# Redesigning a nanobody surface against a MazG-type pyrophosphohydrolase

The target is the putative catalytic core domain of a MazG NTP pyrophosphohydrolase from *Clostridium butyricum*, and the binder is a nanobody.

Target sequence: MGFEFKKNDLEIKIAGNVFPIDYNEDFQNRCLEFSKKTMAMAEEIGNSSNDAEAVSKTCKYCKEATNTLLGDEKASEKIFANRQEKLTDCIDVISYIFEEVERYKNTEVNKIKNFAKKHTNSNNPQNRQQKRYGKKNR

Starting nanobody sequence: QVQLQESGGGLVQPGGSLRLSCAASGSTSGIFAMGWYRQPPGKQREWVATILYFGFDFYADSVKGRFAISRDNAKNTVYLQMNDLKPEDTAVYYCNALDMLSASWGQGTQVTVSS

A model of the two together, with the target as the first chain:
């Protein structure tokens, strides 16, 4: 009763909305789905006959991709509810999602490094190894 | 706007290994994924492996446990280590890179697995 797990690994906040993300197998599968959809759309865009058509398809794709990454079929509707959608805005949202996930990963790596230091002897500069923590989680 | 150069293909015996390389140049800062596809003789191009910017890697079932994708961010280069090669792995292997605007493709490198 004294220990509590976090509700989610991270929360991604966009345009006044909060999207909880757990860094788990489901999220990994959504990222794979995202990459496959991007490849399929890139082929369709490459077949477009003009720039306006390519921009329109790319913007539609970016909204669908946002929903996939965030795991919320209505995410893009919530994010763009009070805003005229532009391609650069759609791309900026996806870029922000990737940056937040990367920041979370880097934070978790640093926690592992700090845990290893604490459990080997914090005053010894040679105690930067992370093998002890990794083996504990097998 | 992204140029991709594959290398490392060749002729190898069954059970052998090859390492493919794909160097990216040009406007690379927006790339969120790189990967490998292959086109066997007389067949459609098929997905092999993908690595995302923040480190997730994924594989087609036919190559899991035998192939490994990796990335050297300092060189903007992606690798495909192919082990325990089989005749059915014979194909032209294509590197690709994805940003939000487009996919870029390399010219391909031939891998032939034959006795």
């Amino acid at each position: 009763m004294g220990f509590e797990f976090k509700k989610n690994d991270l929360e991604i906040k966009i345009a006044g909305n909060v999207f909880p993300i757990d860094y788990n197998e489901d999220f990994q599968n959504r990222c794979l789905e995202f990459s496959k959809k991007t490849m399929a759309m890139a082929e369709e865009i490459g077949n477009s006959s003009n720039d306006a058509e390519a921009v329109s398809k790319t913007c539609k794709y970016c909204k669908e991709a946002t929903n996939t990454l965030l795991g919320d079929e209505k995410a893009s509707e919530k994010i763009f509810a009070n805003r005229q959608e532009k391609l650069t805005d759609c791309i900026d949202v996806i870029s922000y999602i990737f940056e937040e996930v990367e920041r979370y990963k880097n934070t978790e790596v640093n926690k592992i490094k700090n845990f290893a230091k604490k459990h080997t002897n914090s005053n010894n500069p040679q105690n930067r190894q992370q093998k002890r923590y990794g083996k504990k989680n097998r | 706007q992204v140029q991709l150069q594959e290398s490392g293909g060749g002729l190898v015996q069954p059970g052998g290994s090859l390492r493919l390389s794909c160097a990216a140049s040009g406007s690379t800062s927006g790339i969120f994924a790189m990967g490998w596809y292959r086109q066997p003789p007389g067949k459609q191009r098929e997905w092999v492996a993908t690595i995302l910017y923040f480190g997730f890697d994924f594989y087609a079932d036919s190559v899991k446990g035998r192939f490994a994708i990796s990335r050297d961010n300092a060189k903007n280069t992606v690798y495909l280590q192919m082990n325990d090669l089989k005749p059915e792995d014979t194909a032209v292997y294509y590197c690709n890179a994805l940003d939000m605007l487009s996919a870029s493709w390399g010219q391909g490198t031939q891998v032939t697995v034959s006795s």

Every structure and every binding effect described here was computed, and none was measured in a laboratory. Residues are numbered sequentially along each chain.

## CDR2, position 56

The first round made a single substitution in the binder's CDR2, F56Y. It was predicted to impair binding, so the starting design remained the working design. F56 had packed against target residues Y23, F27, Q28 and C31. With tyrosine, the model no longer placed the side chain reliably, so its new contacts cannot be read. The two residues differ only by a hydroxyl, and that extra polar group may have been poorly accommodated here.

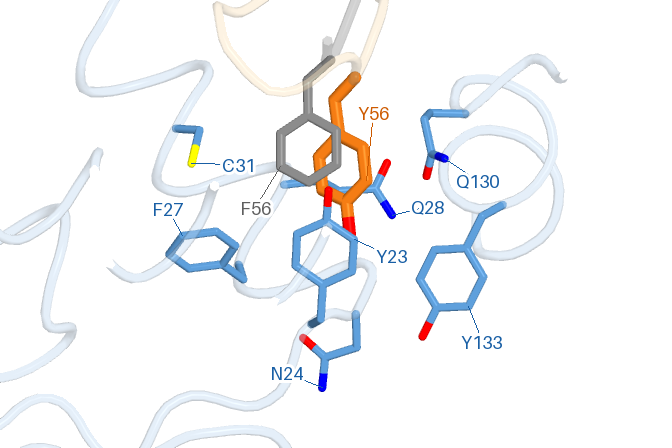
Close-up of F56Y near target residues Y23, F27, Q28 and C31, with the old side chain in gray, the new one in orange and the target's residues in blue. In every panel, a dashed line is a polar contact in that particular model; some don't hold up in repeat predictions, and the text doesn't count them.

The next round tried F56L at the same place. This was predicted to improve binding by a large margin, and L56 was carried forward. Leucine kept the contacts with Q28 and C31 but gave up those with Y23 and F27. Nearby, the binder's L52 picked up F98, F54 exchanged C31 for E102, and F58 added C31, while W47 lost K36 and N96 lost M39. A smaller, wholly nonpolar side chain may suit this patch better than an aromatic ring, although the modest change in contacts does not account for so large an effect.

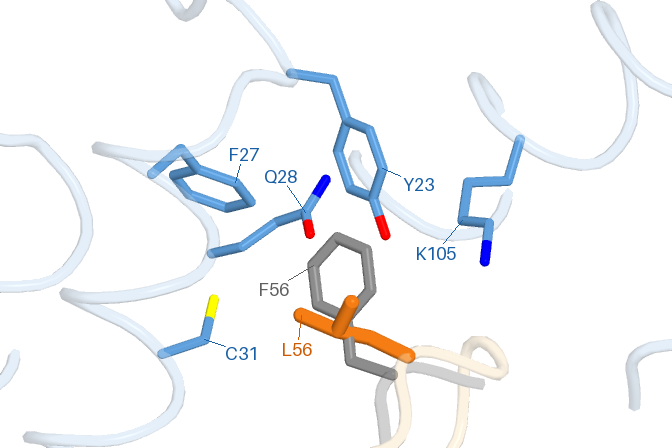
Close-up of F56L near target residues Y23, F27, Q28 and C31.

## CDR2 and CDR3 together

Four substitutions then went in at once: L52Y and G55P in CDR2, L98I and S102G in CDR3. Together they were predicted to impair binding severely, and none was kept. In the working design, L52 packed on C31 and F98 and L98 on T38 and M39, while G55 and S102 only skirted K105 and A42. The variant's pose was too uncertain to show what replaced these contacts. Tyrosine is bulkier and more polar than the leucine it replaced at 52, which may have contributed, but the round cannot separate the four changes.

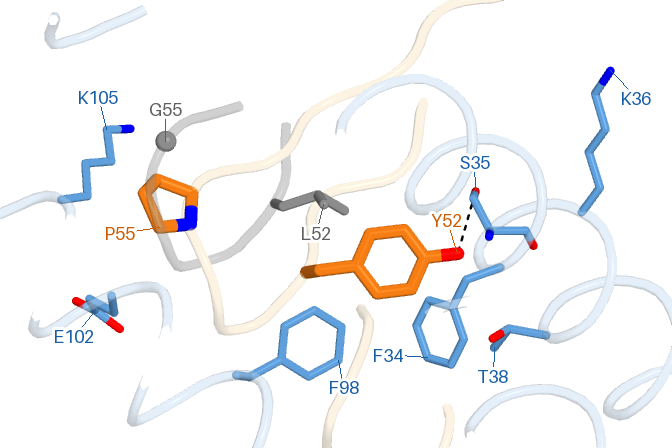
Close-up of L52Y and G55P near target residues F98, E102 and K105.

## CDR1 and the tip of CDR2

G30R in CDR1 was paired with G55D in CDR2. The pair was predicted to leave binding about the same, and the working design stood. G30 had made no steady contact with the target, whereas R30 formed a salt bridge with the target's D92. D55 stayed as loosely placed near K105 as the glycine had been, despite the opposite charges. F32 and L98 each gained a contact with S35. The new charge pair may have added little because it sat apart from the nonpolar packing.

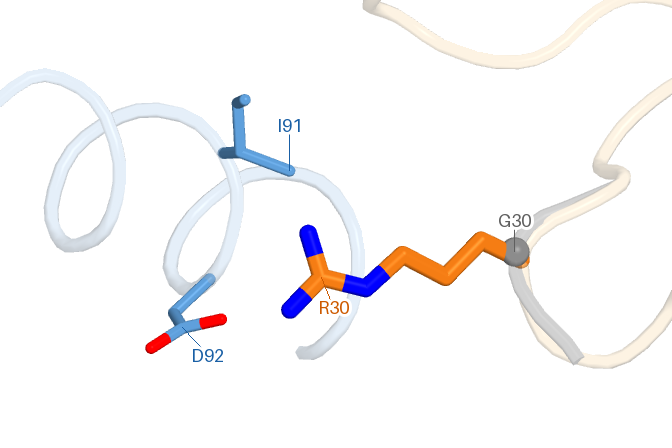
Close-up of G30R near target residues I91 and D92.

## CDR2 and CDR3, positions 55, 56, 101 and 103

This round combined G55Y and L56I in CDR2 with L101M and A103L in CDR3. The set was predicted to impair binding severely and was dropped. Before the change, L56 packed on Q28 and C31, L101 on I91, and A103 on M39, with G55 at the edge near K105. No dependable arrangement emerged for the variant. Two of the new side chains, Y55 and L103, are much larger than those they replaced, so crowding is one possible reason, but blame cannot be assigned to any one substitution.

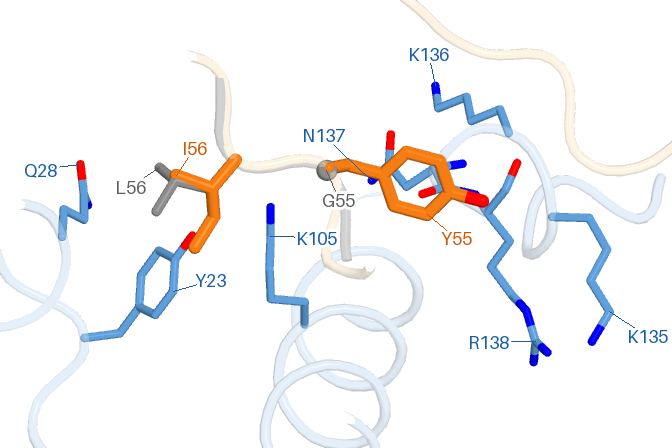
Close-up of L56I and G55Y, laid onto the earlier design's pose, near target residues Y23, Q28 and K105.

## CDR3, positions 98 and 99

L98K and D99E were neighbors in CDR3. Binding was predicted to be severely impaired, so L98 and D99 stayed. K98 still packed on T38 and M39, and E99 lay close to T38 much as D99 had. The losses were elsewhere: L52 let go of F98, M100 of I91, and A103 of M39, against a single gain, L101 on T58. Since D99E preserved the charge, the likelier problem is the positive charge that lysine brought to a spot held by a nonpolar leucine, though the pair was not tested apart.

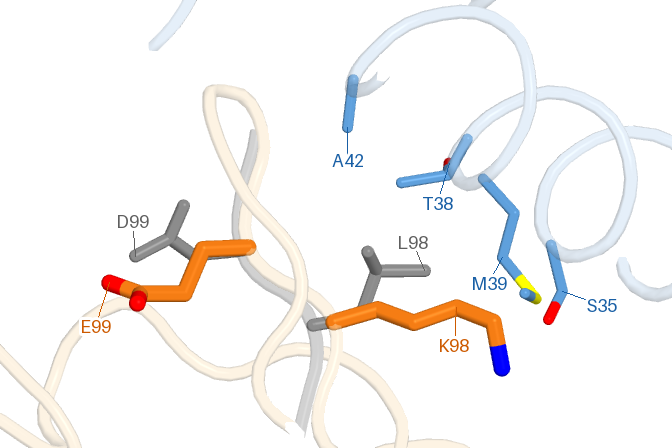
Close-up of L98K and D99E near target residues S35, T38, M39 and A42.

## CDR2 position 56 with CDR3 position 98

L56P and L98R came next as a pair. They were predicted to impair binding severely, and the working design was unchanged. The leucines had covered two separate patches, L56 on Q28 and C31, L98 on T38 and M39. With both replaced, the model gave no trustworthy placement. Arginine, like lysine, put a positive charge at 98, which may again have been unfavorable, but the proline could equally have been responsible.

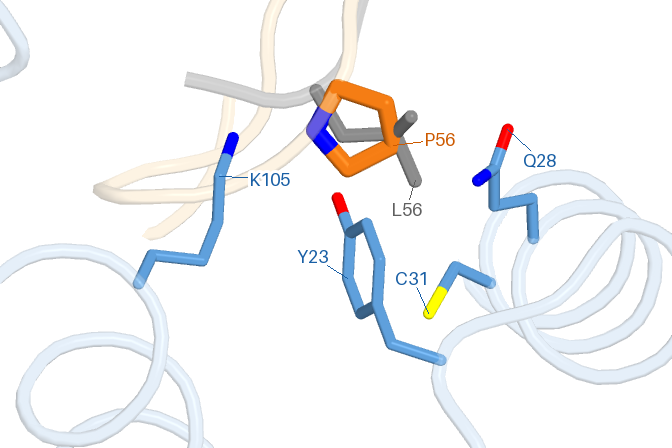
Close-up of L56P, laid onto the earlier design's pose, near target residues Y23, Q28, C31 and K105.

## The hydrophobic side chains of CDR2, with L101

One round altered four nonpolar residues: L52D, F54V and F58I in CDR2, and L101I in CDR3. The combination was predicted to impair binding severely and was not adopted. F54 had been a central contact, packing on F98, V101 and E102 while its backbone hydrogen-bonded to K105. F58 covered Q28, C31 and L32, L52 reached C31 and F98, and L101 met I91. The variant's interface could not be resolved with confidence. A negative charge at 52, where leucine had faced C31 and F98, is a plausible cause, but not one this round isolates.

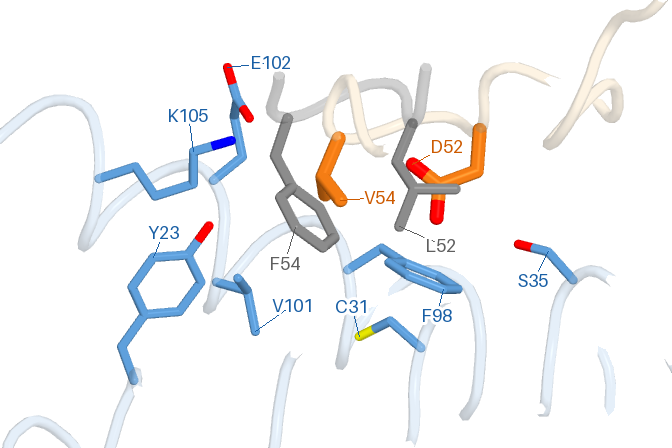
Close-up of F54V and L52D near target residues C31, F98, V101, E102 and K105.

## CDR3, position 103

A103K was tested alone. It was predicted to impair binding severely, and the alanine was retained. On contacts alone this is surprising: A103 packed only on M39, while K103 kept M39, added A42 and E43, and formed a salt bridge with E43. The visible contacts therefore do not explain the result. Perhaps placing a long, charged side chain where a small nonpolar one had fitted cost more than the salt bridge returned.

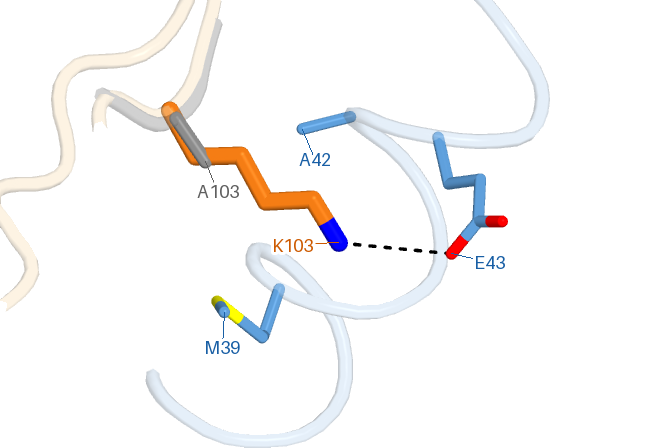
Close-up of A103K near target residues M39, A42 and E43.

## The length of CDR2, positions 52 to 58

Four adjacent substitutions, L52T, F54W, G55P and L56F, rebuilt the middle of CDR2. They were predicted to impair binding severely, and the working design held. The change brought back the original phenylalanine at 56 while also altering L52 and F54, the residues that met F98. No contacts could be read reliably from the result. Tryptophan is larger than phenylalanine and may not have fitted at 54, but with four changes that remains a guess.

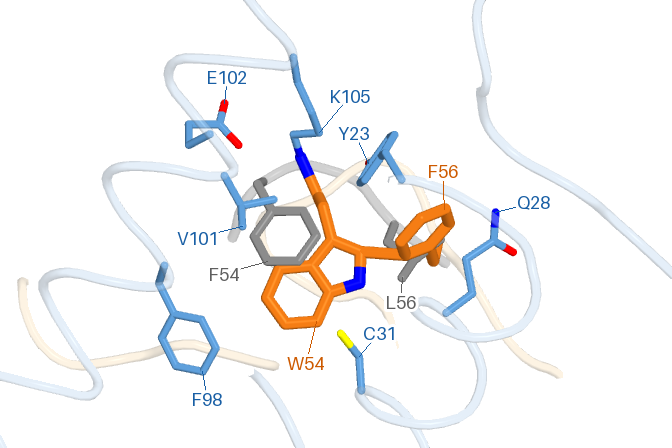
Close-up of F54W and L56F near target residues Q28, C31, F98, V101 and K105.

F54W returned in another set, with G55Q and F58P in CDR2 and L98D in CDR3. This set too was predicted to impair binding severely, and nothing was carried forward. It disturbed F54 beside F98, V101 and E102, F58 beside Q28, C31 and L32, and L98 beside T38 and M39. The modelled pose was again unclear. Aspartate put a charge at 98 in place of a nonpolar side chain, which may have hurt, though its share cannot be separated.

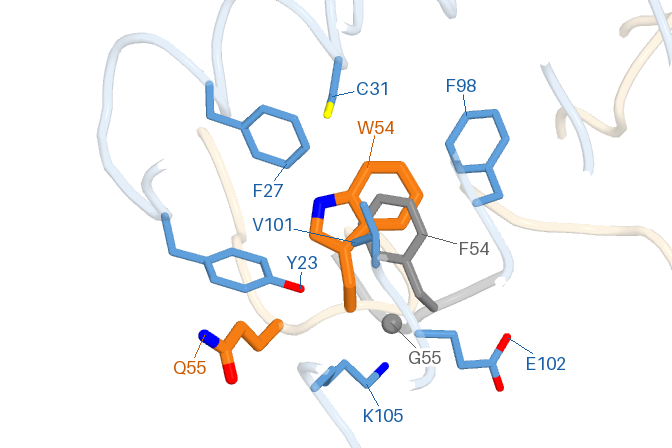
Close-up of F54W and G55Q near target residues F98, V101, E102 and K105.

## CDR2 position 53 and CDR3 position 100

Y53R and M100L were introduced together. They were predicted to improve binding, and both entered the working design. Y53 had packed on E102; R53 instead formed a salt bridge with that residue and packed on F98. L100 kept F34, I91 and I94, gained C62, and lost T38 and Y61. The attraction between a positive side chain and acidic E102 probably helped, but how much each substitution contributed is unknown.

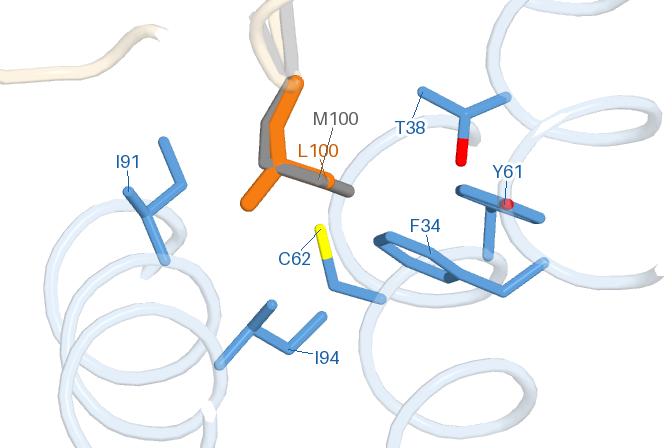
Close-up of M100L near target residues F34, T38, Y61, C62, I91 and I94.

## CDR2 position 56 with CDR3 position 99

L56T was combined with D99L. The pair was predicted to impair binding severely, so L56 and D99 were kept. T56 gained a hydrogen bond to Y23 and still packed on Q28, but lost C31. L99 remained only near T38, as D99 had. Around them, L52 and R53 both lost F98 and F58 lost C31, while W47 regained K36, N96 regained M39 and L98 added S35. Threonine is smaller and more polar than leucine, so it may have filled the patch less well, though D99L may also have played a part.

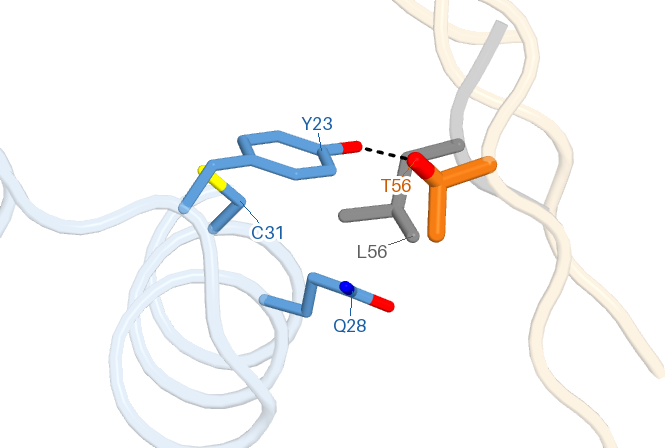
Close-up of L56T near target residues Y23, Q28 and C31.

## CDR1, with position 53

Three CDR1 substitutions, T28I, G30R and F32I, were joined by R53K in CDR2. The group was predicted to improve binding, and all four were carried forward. The contacts do not show why. I28, like T28, made no steady contact, R30 merely approached I91, and I32 kept F34 and F98 but lost T38. K53 stayed near F98 and E102 without the firm salt bridge R53 had made. Lysine does preserve the positive charge facing E102, which may be why the exchange was tolerated.

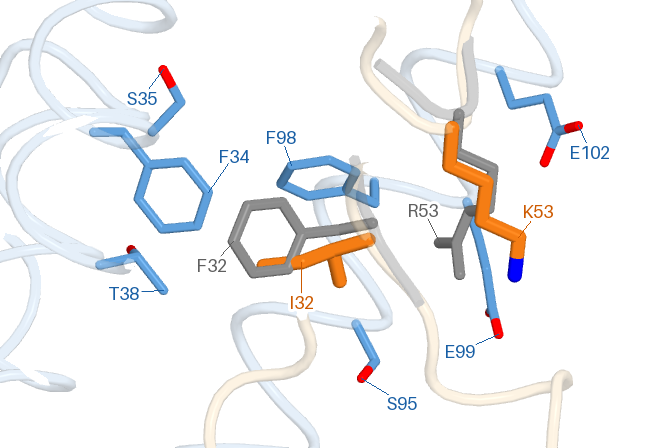
Close-up of F32I and R53K near target residues F34, T38, F98 and E102.

## CDR2, position 54

F54I was a single substitution at the center of CDR2. It was predicted to impair binding severely, and F54 stayed in place. I54 kept F98, V101 and E102, and its backbone hydrogen-bonded to K105, but the contact with F27 was gone. L52 also lost F98, while L56 gained Y23. Isoleucine is smaller and lacks the aromatic ring, so it probably filled this site less completely.

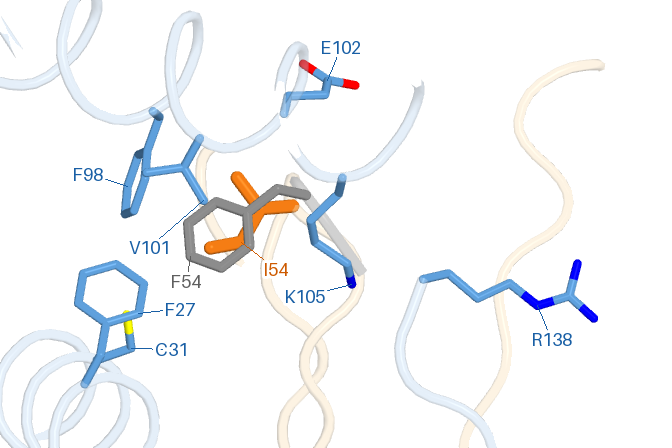
Close-up of F54I near target residues F27, F98, V101, E102 and K105.

## The assembled interface

The best design overall was the one reached with the CDR1 group and R53K. It differs from the start by T28I, G30R, F32I, Y53K, F56L and M100L, and is predicted to bind far better.

Final nanobody sequence: QVQLQESGGGLVQPGGSLRLSCAASGSISRIIAMGWYRQPPGKQREWVATILKFGLDFYADSVKGRFAISRDNAKNTVYLQMNDLKPEDTAVYYCNALDLLSASWGQGTQVTVSS

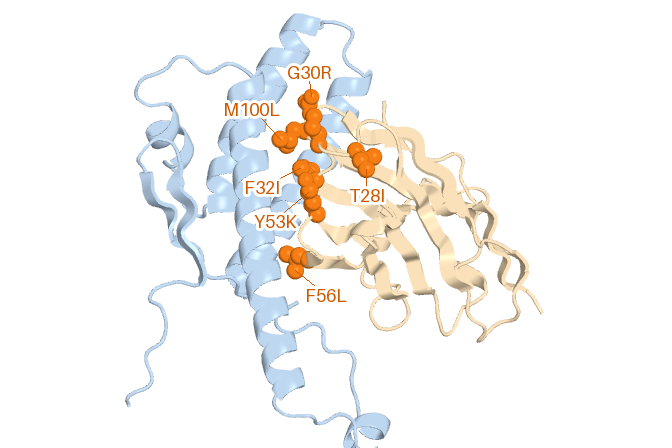
The whole final complex, with the target in pale blue, the binder in pale orange and the side chains that differ from the start shown as orange spheres.

## What this target wants from a binder

The predictions favor a largely nonpolar surface laid across the target's helices, with CDR2 and CDR3 carrying most of it. The clearest lessons come from substitutions made alone. Position 56 favors leucine over phenylalanine or tyrosine. Position 54 favors phenylalanine, which reaches F27, F98, V101 and E102, over isoleucine. Position 103 favors a small alanine beside M39 over lysine.

Other lessons are less certain because changes came together. Leucine at 52, 98 and 101 and phenylalanine at 58 are best kept, since every set that replaced them fared much worse, yet none was tested alone. Position 100 accepted leucine against F34, C62, I91 and I94. Position 53 appears to favor a positive side chain near E102, as both arginine and lysine appeared in improved sets. The isoleucines at 28 and 32 and the arginine at 30 are supported only as a group.

What to avoid, on these predictions, is charge at 98 or 103, and polar or poorly sized replacements among the nonpolar residues of CDR2. Nor should a new contact be taken as a gain in itself: K103 acquired a salt bridge and T56 a hydrogen bond, and both variants were still predicted to bind much less well.